Side-chain swaps in an antibody Fv against a YtkA-like domain

The starting design was an antibody Fv modeled against a YtkA-like domain-containing protein from a Gemmatimonadales bacterium. All structures here were computed, and every effect on binding is a prediction drawn from them, not a measurement.

Target sequence: MASFTRRRLLACGLLLLLPALSIPGCRGEAPSDDLPVRVAVSVAPTPPIVGPNRLVLDITDDQGAELEAAAVRIEGTMTHAGMVPVFDTATHQGGGRWVVPEFDFTMGGEWILIIQVELPDGREATRRHELNVVGRGAAGGAGGAR

Starting design: VH: EVQLVESGGGLVQPGKSLKLSCEASGFSISTSQLHWVRQAPGRGLESVAYIYDILDEIKYADAVKGRFTVSRDNAKNLLFLQMNILKSEDTAMYYCARLNWDRAYWGQGTMVTVSS VL: DIQMTQSPSSLPASLGDRVTINCQASQDIYKVLNWYQQKPGKAPKLLIYYTDKLEDGVPSRFSGSGSGRDSSFTISSLESEDIGSYYCQQFGYNPATFGPGTKLEIK

Computed backbone of the complex, before any changes:
């Protein structure tokens, strides 16, 4: 007398492991890209002044190793509306170092440099750098302008 | 390789809405200056709107301000143009473009016809 | 928005001619001005940027000049493949704005 009683074992299969998919969203800006590109910006003179300044851009990967780009482009604009941006391209100095010899800060105040780094494979990383540019001449005086 | 592909154009009645899409490849829309540019049949090029996320800027041409809205989905690399309260003068080929001071990349365009 | 004008609107020319197209902005655009060529049914193609810089692969017979509000575009010796429409475009102020175009035709 072989009575094989099989109960429905999967009736408990309604125990879904999927919680509600409603996740509190991240409200911040999405990352612009995830490329392993870092840009260090140096400006001479220090502090930067109205007129031509030397920009030095040192480009590294996320491990700090030099990263040789194919091109480096700069857009400079101010945090206030109504200014035409200053556009330029940097000159490769070797390894990860690029220079704009005479980047023209056209007025004093808070500037944003938008730095576009084109990699040899054509991908492009974009990095934002903020700095304050000091006026010169009658309003600014040498090295101490407000 | 940089590519831009527009879609969503068509025939629509005045006062109605239409949403255009632009799929970008070869670059990230989140770090690029992107533009919608239109061209009425037999006419010149007219800027419609731009979005430049790194500066938190979105701007519209006077002719479309208040009626059109640009938006994006950065994860899918999509740019959108929501066109509301369409008028016959909005009839045009609509281009998605990546425009810079020294470079320009254009899609093939998508045609929008606003007609009763 | 920055208003752009462009002259002439139509330009019949013969092969080998020097061709000049003029463009004016409603205010100073600080040389941030580009020139595009458009063939029928095609998207515009960038030829010249920042007033006078040639895009890669553009023949040297094309040139640009200008300052302030005024810019010009020149083809030193017209070739048959140069037929099409030409647009200036300012990129100094957003939204970017275009001139009304010049249709270049064989006479």
């Amino acid at each position: 007398m072989a009575s094989f009683t099989r109960r429905r074992l999967l009736a408990c299969g309604l125990l879904l492991l999927l919680p509600a998919l409603s996740i509190p969203g991240c409200r911040g800006e999405a990352p612009s890209d995830d490329l392993p590109v870092r840009v260090a910006v140096s400006v001479a003179p220090t502090p930067p002044i109205v007129g031509p300044n030397r920009l030095v851009l040192d480009i590294t990967d996320d491990q700090g190793a030099e990263l040789e780009a194919a091109a480096v482009r700069i857009e400079g604009t101010m945090t206030h509306a109504g200014m035409v941006p200053v556009f330029d391209t940097a000159t490769h100095q070797g390894g990860g170092r690029w220079v704009v010899p005479e980047f023209d800060f056209t007025m004093g105040g808070e500037w944003i440099l938008i730095i576009q780094v084109e990699l040899p494979d054509g991908r492009e990383a974009t990095r934002r750098h903020e700095l304050n540019v000091v006026g010169r001449g009658a309003a600014g005086g040498a090295g101490g302008a407000r | 390789e940089v590519q831009l592909v527009e879609s969503g154009g068509g025939l629509v009645q005045p006062g109605k809405s239409l949403k255009l899409s632009c799929e970008a490849s070869g670059f990230s829309i989140s770090t690029s200056q992107l533009h919608w540019v239109r061209q009425a049949p037999g006419r010149g090029l007219e800027s419609v709107a731009y979005i430049y996320d790194i500066l938190d800027e979105i701007k519209y041409a006077d002719a479309v301000k208040g009626r059109f809205t640009v938006s994006r989905d950065n994860a899918k690399n999509l740019l959108f143009l929501q066109m509301n309260i369409l008028k016959s003068e909005d009839t045009a080929m609509y281009y998605c473009a990546r425009l810079n001071w020294d470079r320009a990349y254009w899609g093939q365009g998508t045609m929008v016809t606003v007609s009763s | 928005d920055i208003q752009m004008t462009q002259s002439p609107s139509s330009l019949p020319a013969s092969l080998g001619d020097r061709v000049t197209i003029n463009c004016q902005a409603s205010q100073d655009i600080y040389k941030v001005l580009n020139w595009y060529q458009q063939k029928p049914g095609k998207a515009p193609k960038l030829l010249i940027y920042y007033t006078d810089k040639l895009e890669d692969g553009v023949p040297s017979r094309f040139s640009g000049s200008g300052s302030g509000r005024d810019s010009s575009f020149t083809i030193s010796s017209l070739e048959s493949e140069d037929i099409g429409s030409y647009y200036c475009q300012q990129f100094g102020y957003n939204p970017a704005t275009f001139g009304p175009g010049t249709k270049l035709e064989i006479k």

Residues are numbered sequentially along each chain, without a standard antibody scheme. The heavy chain lay across the target's strands. In CDR-H2, heavy-chain Tyr52 hydrogen-bonded to target Glu75, while heavy-chain Ile54 and Leu55 covered a patch around target Ile114. In CDR-H3, heavy-chain Arg98 and Arg103 formed salt bridges with target Glu124, heavy-chain Asp102 paired with target Arg73, and heavy-chain Trp101 rested on target Phe87, Asp88 and Thr89. CDR-H1 reached a target loop at Ser32. Light-chain Tyr30 and Tyr93 met Val84 in another target loop, and light-chain Val32 and Phe91 met target Phe87.

Each step below was compared with the parent sequence, meaning the best design up to that point.

Step 1. The light-chain swap Y30E was predicted to leave binding about the same. Tyr30, in CDR-L1, had packed against target Val84, and the glutamate did likewise. Its methylene groups could presumably supply that modest nonpolar contact, so an aromatic ring seemed unnecessary here. The parent sequence was retained.

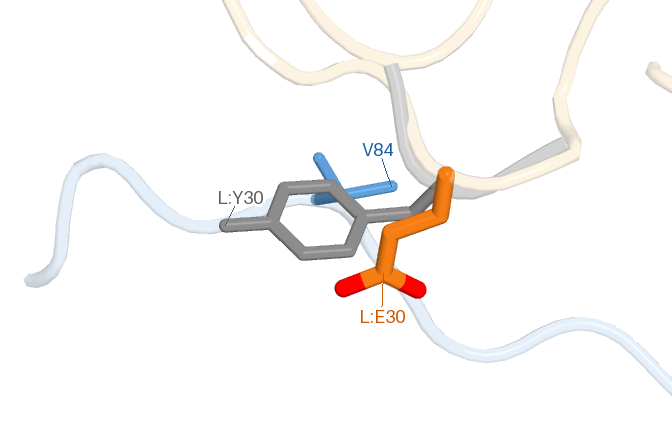
Light-chain Y30E beside target Val84, with the old side chain in gray, the new one in orange and target residues in blue. Each close-up shows one of several predicted models, with close polar atoms joined by dashes; the description keeps to bonds found in a majority of the models.

Step 2. Light-chain G92F was predicted to impair binding severely. Gly92, in CDR-L3, had only grazed target Val84 and Pro85, and with phenylalanine there the complex could not be modeled with confidence. Glycine takes up little room and allows backbone angles that other residues resist, and either property may have mattered. The swap was dropped.

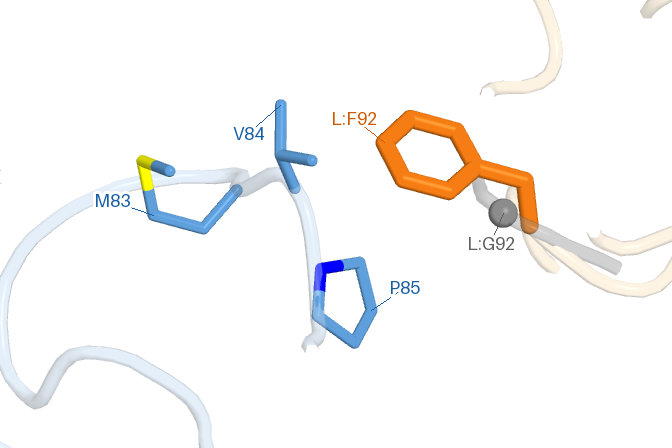
Light-chain G92F with target Met83, Val84 and Pro85.

Step 3. At the same light-chain position, G92R was also predicted to impair binding greatly, and it was discarded. The light touch of glycine on target Val84 and Pro85 again gave way to an uncertain placement of the Fv. Since a flexible, charged side chain fared as poorly as an aromatic one, the likely difficulty was bulk or the loss of glycine's backbone freedom.

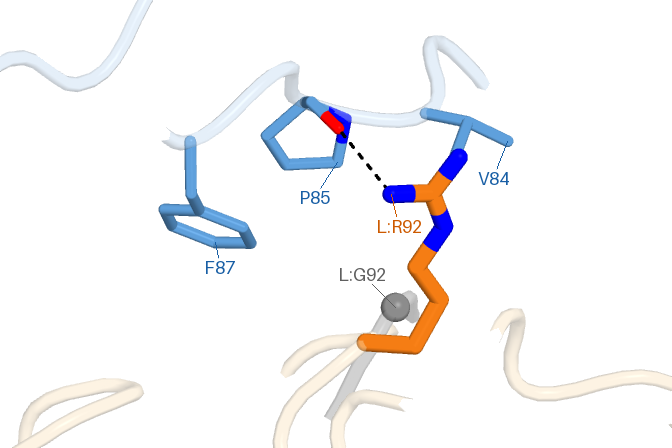
Light-chain G92R with target Val84, Pro85 and Phe87.

Step 4. Heavy-chain Y52S and light-chain V32W, made together, were predicted to impair binding sharply. Heavy-chain Tyr52 had hydrogen-bonded to target Glu75 and leaned on target Ile114, and light-chain Val32 had touched target Phe87. No reliable arrangement emerged for the variant. Serine may have been too short to reach the glutamate, or tryptophan too large for its space, but the two effects could not be separated. Neither swap was kept.

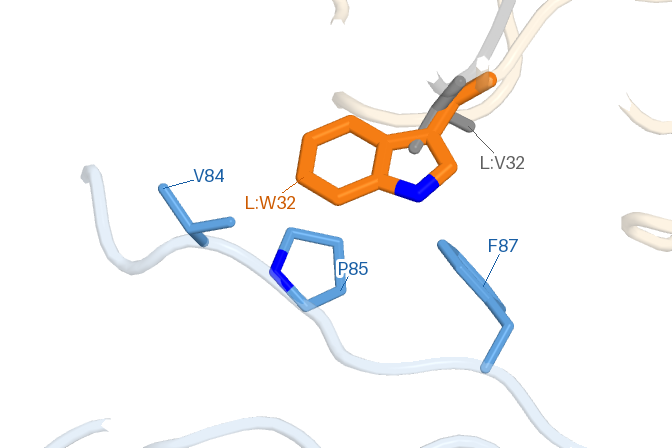
Light-chain V32W with target Val84, Pro85 and Phe87.

Step 5. Adding a hydroxyl through light-chain F91Y was predicted to impair binding. This CDR-L3 ring packed against target Phe87 both before and after the swap, while across the interface heavy-chain Ile54 lost contact with target Thr126. The local contacts offered no clear explanation, and the parent sequence stood.

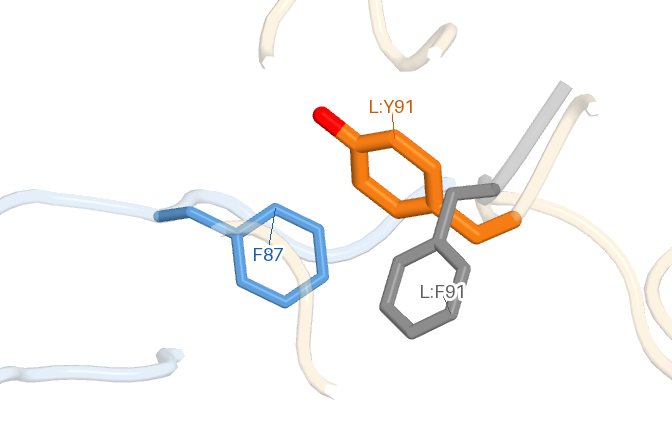
Light-chain F91Y beside target Phe87.

Step 6. A charge reversal, heavy-chain R103D, was predicted to impair binding. Arg103 had sat close to the like-charged target Arg73, but it had also packed against that residue, hydrogen-bonded to target Gln116 and formed a salt bridge with target Glu124. The short aspartate held no consistent contact with the target. Elsewhere, light-chain Tyr93 gained target Gly82 and heavy-chain Thr31 lost target Ser32. The arginine's bonds apparently outweighed any repulsion, and it stayed.

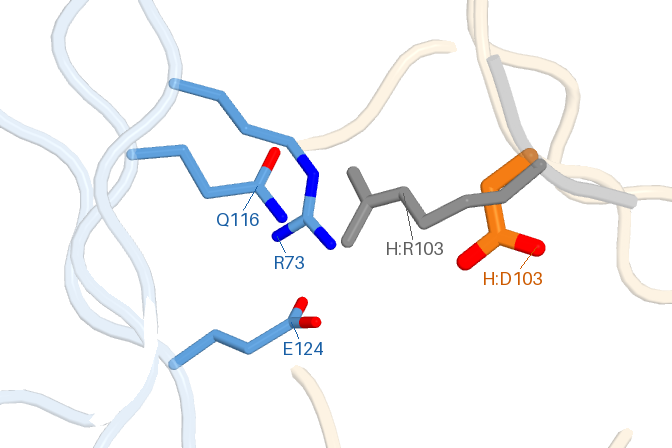
Heavy-chain R103D with target Arg73, Gln116 and Glu124.

Step 7. For heavy-chain Y52V, the prediction was a large impairment of binding. Tyrosine had reached both Glu75 and Ile114 of the target, whereas the valine variant could not be positioned reliably. Valine is short and has no side-chain hydrogen-bond donor, which suggested that this position needed the length and polarity to engage the glutamate. The swap was set aside.

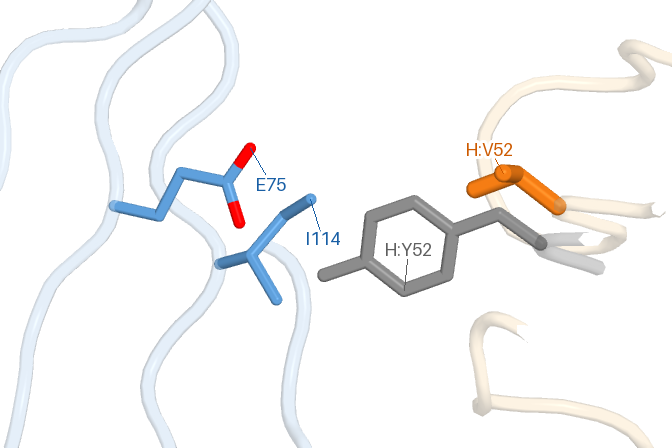
Heavy-chain Y52V with target Glu75 and Ile114.

Step 8. The heavy-chain pair L55I and W101K was predicted to impair binding severely and was not adopted. Leu55 had nestled against target Thr77, Ile112 and Ile114, and Trp101 had covered target Phe87, Asp88 and Thr89. The resulting model was too uncertain to show new contacts. Isoleucine branches nearer the backbone than leucine, and lysine lacks tryptophan's flat face, so either could have disturbed the packing.

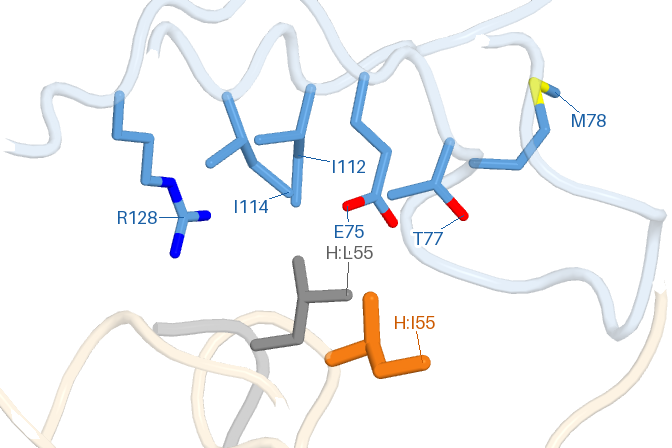
Heavy-chain L55I with nearby target residues, including Thr77, Ile112 and Ile114.

Step 9. Heavy-chain Y52R was predicted to improve binding. The tyrosine's hydrogen bond to target Glu75 became a salt bridge, although its packing on target Glu75 and Ile114 disappeared, as did the contact between heavy-chain Ile54 and target Thr126. Arginine shares with tyrosine a long reach and the ability to donate hydrogen bonds, which the valine lacked, and its positive charge probably made it the better partner for a carboxylate. This variant became the parent sequence.

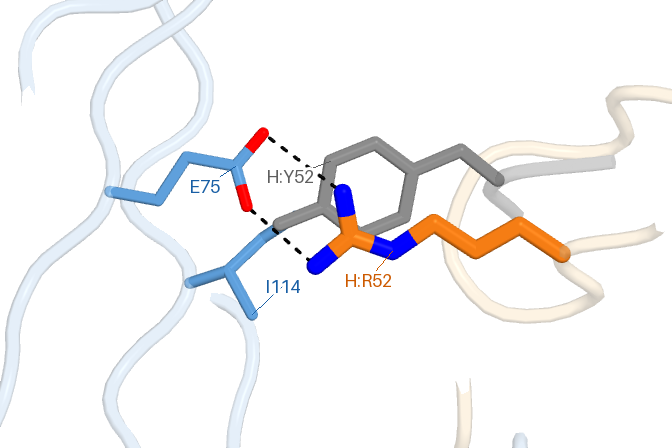
Heavy-chain Y52R with target Glu75 and Ile114.

Step 10. On the new parent sequence, heavy-chain W101Q was predicted to impair binding greatly. Without the indole that had spanned target Phe87, Asp88 and Thr89, the Fv had no dependable placement. Glutamine probably could not replace so broad a packing surface. The lysine in step 8 fitted that reading, but here the loss of tryptophan was tested alone. Trp101 was retained.

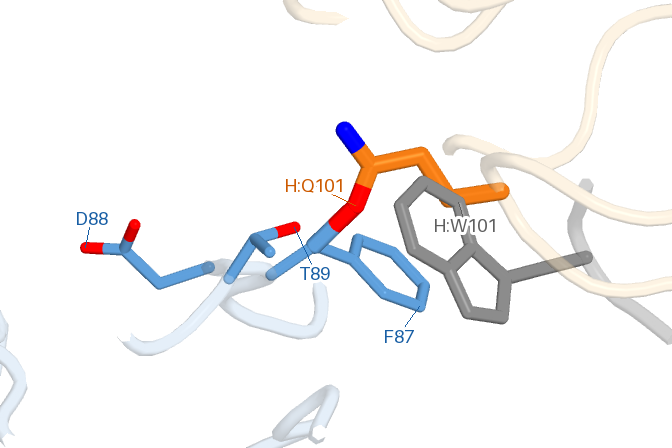
Heavy-chain W101Q with target Phe87, Asp88 and Thr89.

Step 11. Together, heavy-chain D53G and L55M were predicted to impair binding sharply. Asp53 had only brushed target Pro31, and glycine made no lasting contact. Met55 kept leucine's packing on target Ile112 and Ile114 but lost target Thr77. The Fv shifted on the target, and heavy-chain Thr31 parted from target Ser32. Glycine may have loosened CDR-H2, or methionine may have fitted the patch less well. Both swaps were dropped without either being singled out.

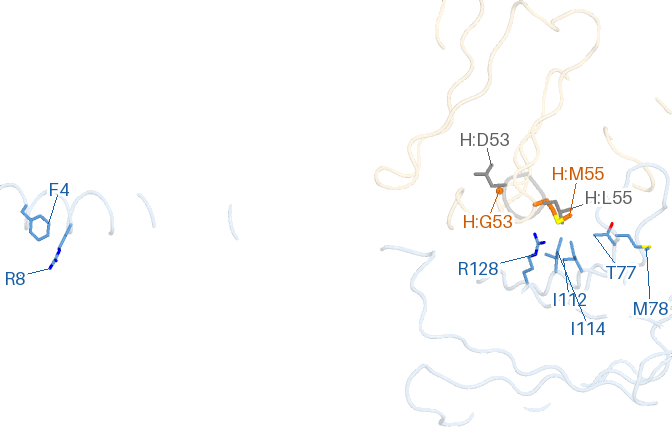
Heavy-chain L55M and D53G with nearby target residues, including Thr77, Ile112 and Ile114.

Step 12. A large impairment of binding was predicted for heavy-chain D102M. Asp102 had formed a salt bridge with target Arg73, which the neutral methionine scarcely reached. Heavy-chain Arg103 also stopped packing on that arginine, and the contacts of CDR-H1 with target Ser32 and Asp33 were rearranged. The aspartate had plausibly both held the target arginine and offset the positive charge gathered around it. The parent sequence was unchanged.

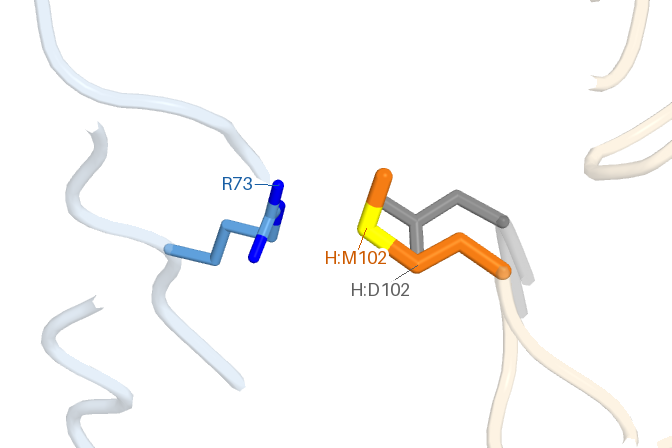
Heavy-chain D102M beside target Arg73.

Step 13. Light-chain Y30S was predicted to improve binding, and it was carried forward. Tyrosine had packed against target Val84, whereas serine made only a glancing contact, and heavy-chain Ser28 also lost its contact with target Asp33. These losses did not explain the gain. Taken with the neutral glutamate swap in step 1, the result suggested that the ring was dispensable and that a small side chain might let neighboring residues settle more easily.

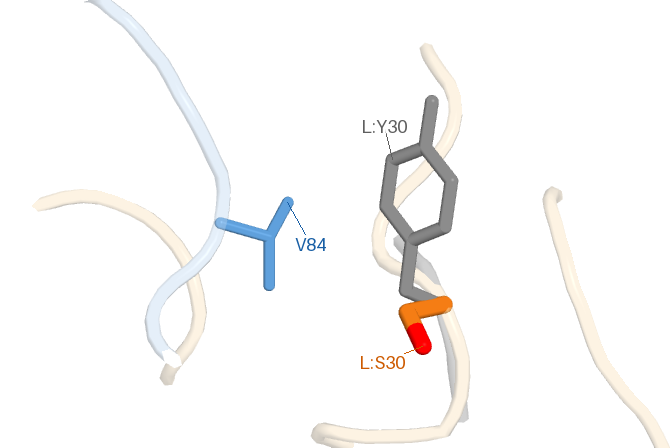
Light-chain Y30S beside target Val84.

Step 14. With heavy-chain S30Q, little change in binding was predicted. In the parent sequence, this CDR-H1 serine only skimmed target Pro31, Ser32 and Asp33, and glutamine skimmed Pro31 alone. Farther away, light-chain Phe91 gained packing on target Phe87, and light-chain Tyr93 on target Met83, to no net benefit. The position appeared peripheral, and serine was kept.

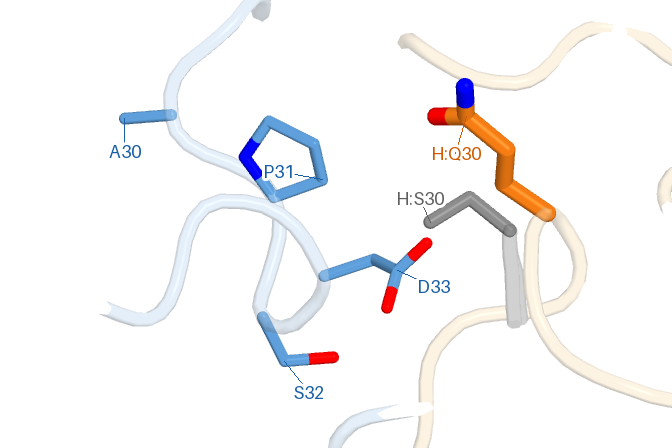
Heavy-chain S30Q with target Ala30, Pro31, Ser32 and Asp33.

Step 15. The light-chain swaps F91Y and N94Q were together predicted to improve binding. Phe91 had by now only a marginal contact with target Phe87, whereas Tyr91 packed against it, and light-chain Tyr50 gained a hydrogen bond to the backbone of that same target residue. Neither asparagine nor glutamine at light-chain position 94 held a steady contact. A firmer hold on target Phe87 was a plausible cause, but F91Y alone had been unfavorable in step 5. The difference could have come from N94Q or from the swaps adopted in between, so neither member of the pair could take the credit. Both entered the parent sequence.

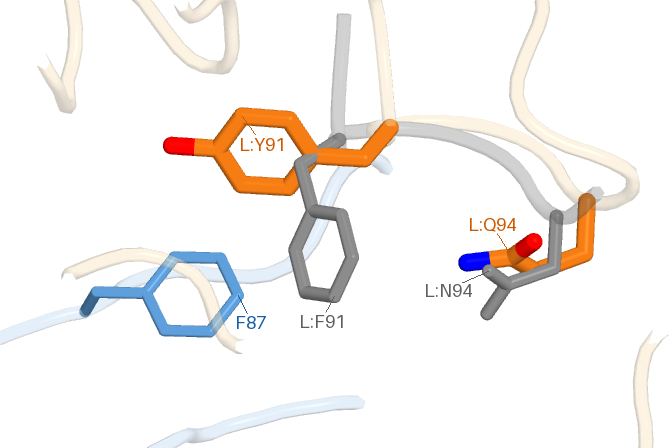
Light-chain F91Y and N94Q, with target Phe87.

Step 16. Heavy-chain R103I combined with light-chain I29D was predicted to impair binding. Isoleucine at heavy-chain position 103 only grazed target Gln116 and Glu124, where arginine had made a hydrogen bond and a salt bridge. Light-chain position 29 remained in faint contact with target Val84, and heavy-chain Ile54 regained target Thr126. The lost polar bonds echoed step 6, although the new charge in CDR-L1 could also have contributed. The pair was discarded.

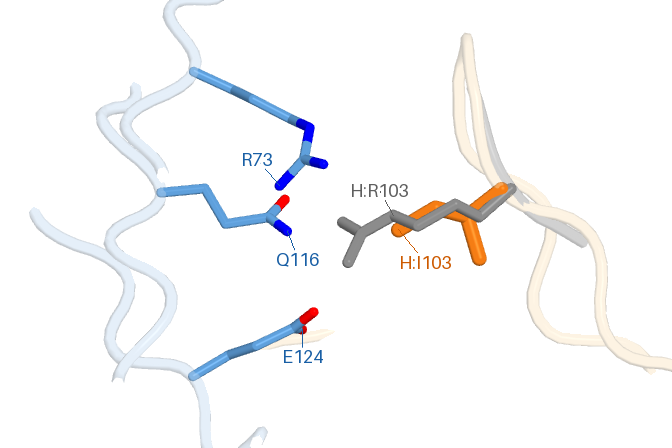
Heavy-chain R103I with target Arg73, Gln116 and Glu124.

Step 17. Lengthening an acid by one methylene, heavy-chain D102E was predicted to impair binding. Glutamate kept the salt bridge with target Arg73, packed against it and added a hydrogen bond to target Gln116. Its neighbors changed partners, however. Heavy-chain Arg103 lost its packing on target Arg73 and its bond to target Gln116 while gaining a salt bridge with target Glu118, and heavy-chain Trp101 traded target Thr89 for Arg73. Keeping the charge cost less than removing it had in step 12, but the extra length seemed to unsettle CDR-H3. Aspartate was retained.

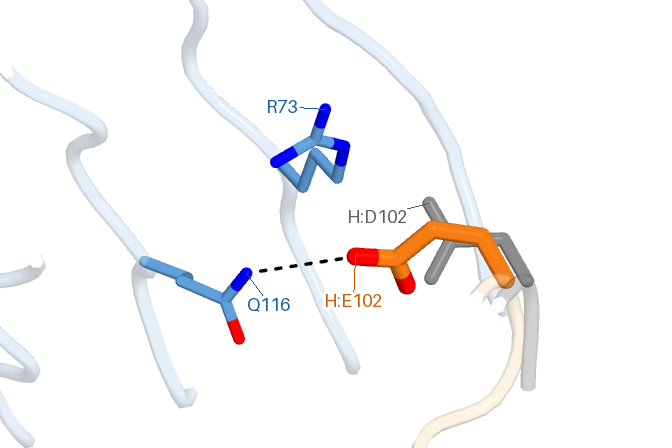
Heavy-chain D102E with target Arg73 and Gln116.

The best design overall was the one from step 15, carrying heavy-chain Y52R and light-chain Y30S, F91Y and N94Q. Its interface was modeled with confidence, and it was predicted to bind far better than the starting design.

Final design: VH: EVQLVESGGGLVQPGKSLKLSCEASGFSISTSQLHWVRQAPGRGLESVAYIRDILDEIKYADAVKGRFTVSRDNAKNLLFLQMNILKSEDTAMYYCARLNWDRAYWGQGTMVTVSS VL: DIQMTQSPSSLPASLGDRVTINCQASQDISKVLNWYQQKPGKAPKLLIYYTDKLEDGVPSRFSGSGSGRDSSFTISSLESEDIGSYYCQQYGYQPATFGPGTKLEIK

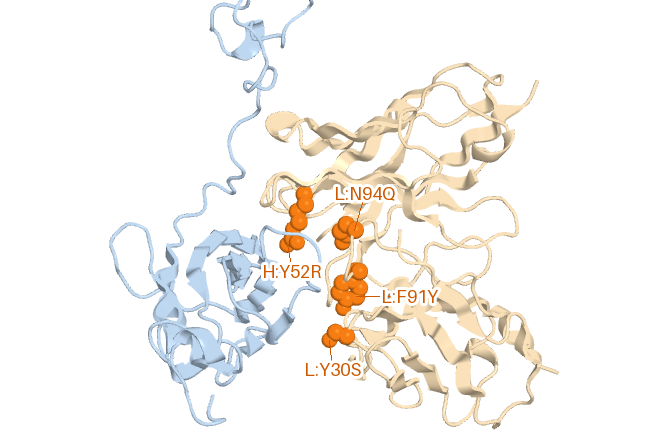
The whole final complex, with the target in pale blue, the binder in pale orange and the side chains that differ from the start as orange spheres.

The predictions favored a binder that matched the charges on the target's strands with side chains of suitable length. This meant arginine at heavy-chain position 52 for target Glu75, aspartate at heavy-chain 102 for target Arg73, and arginine at heavy-chain 103 for target Gln116 and Glu124. Heavy-chain Arg98 also paired with target Glu124 but was never varied.

Among the nonpolar contacts, the models favored a broad aromatic residue, heavy-chain Trp101, over target Phe87 to Thr89. Heavy-chain Ile54 and Leu55 covered the patch around target Ile114, though neither was tested alone. On the light chain, the best design placed Tyr50 and Tyr91 against target Phe87, with Tyr91 favored only alongside Gln94 in the later parent sequence. Light-chain Val32 and Tyr93 met target Val84, and a small serine was preferred at light-chain position 30.

The predictions argued against large residues in place of light-chain Gly92, short side chains at heavy-chain 52, and any loss of heavy-chain Trp101. They also disfavored removing the charge or adding length at heavy-chain 102, and giving up heavy-chain Arg103 merely because it lay near a like charge on the target.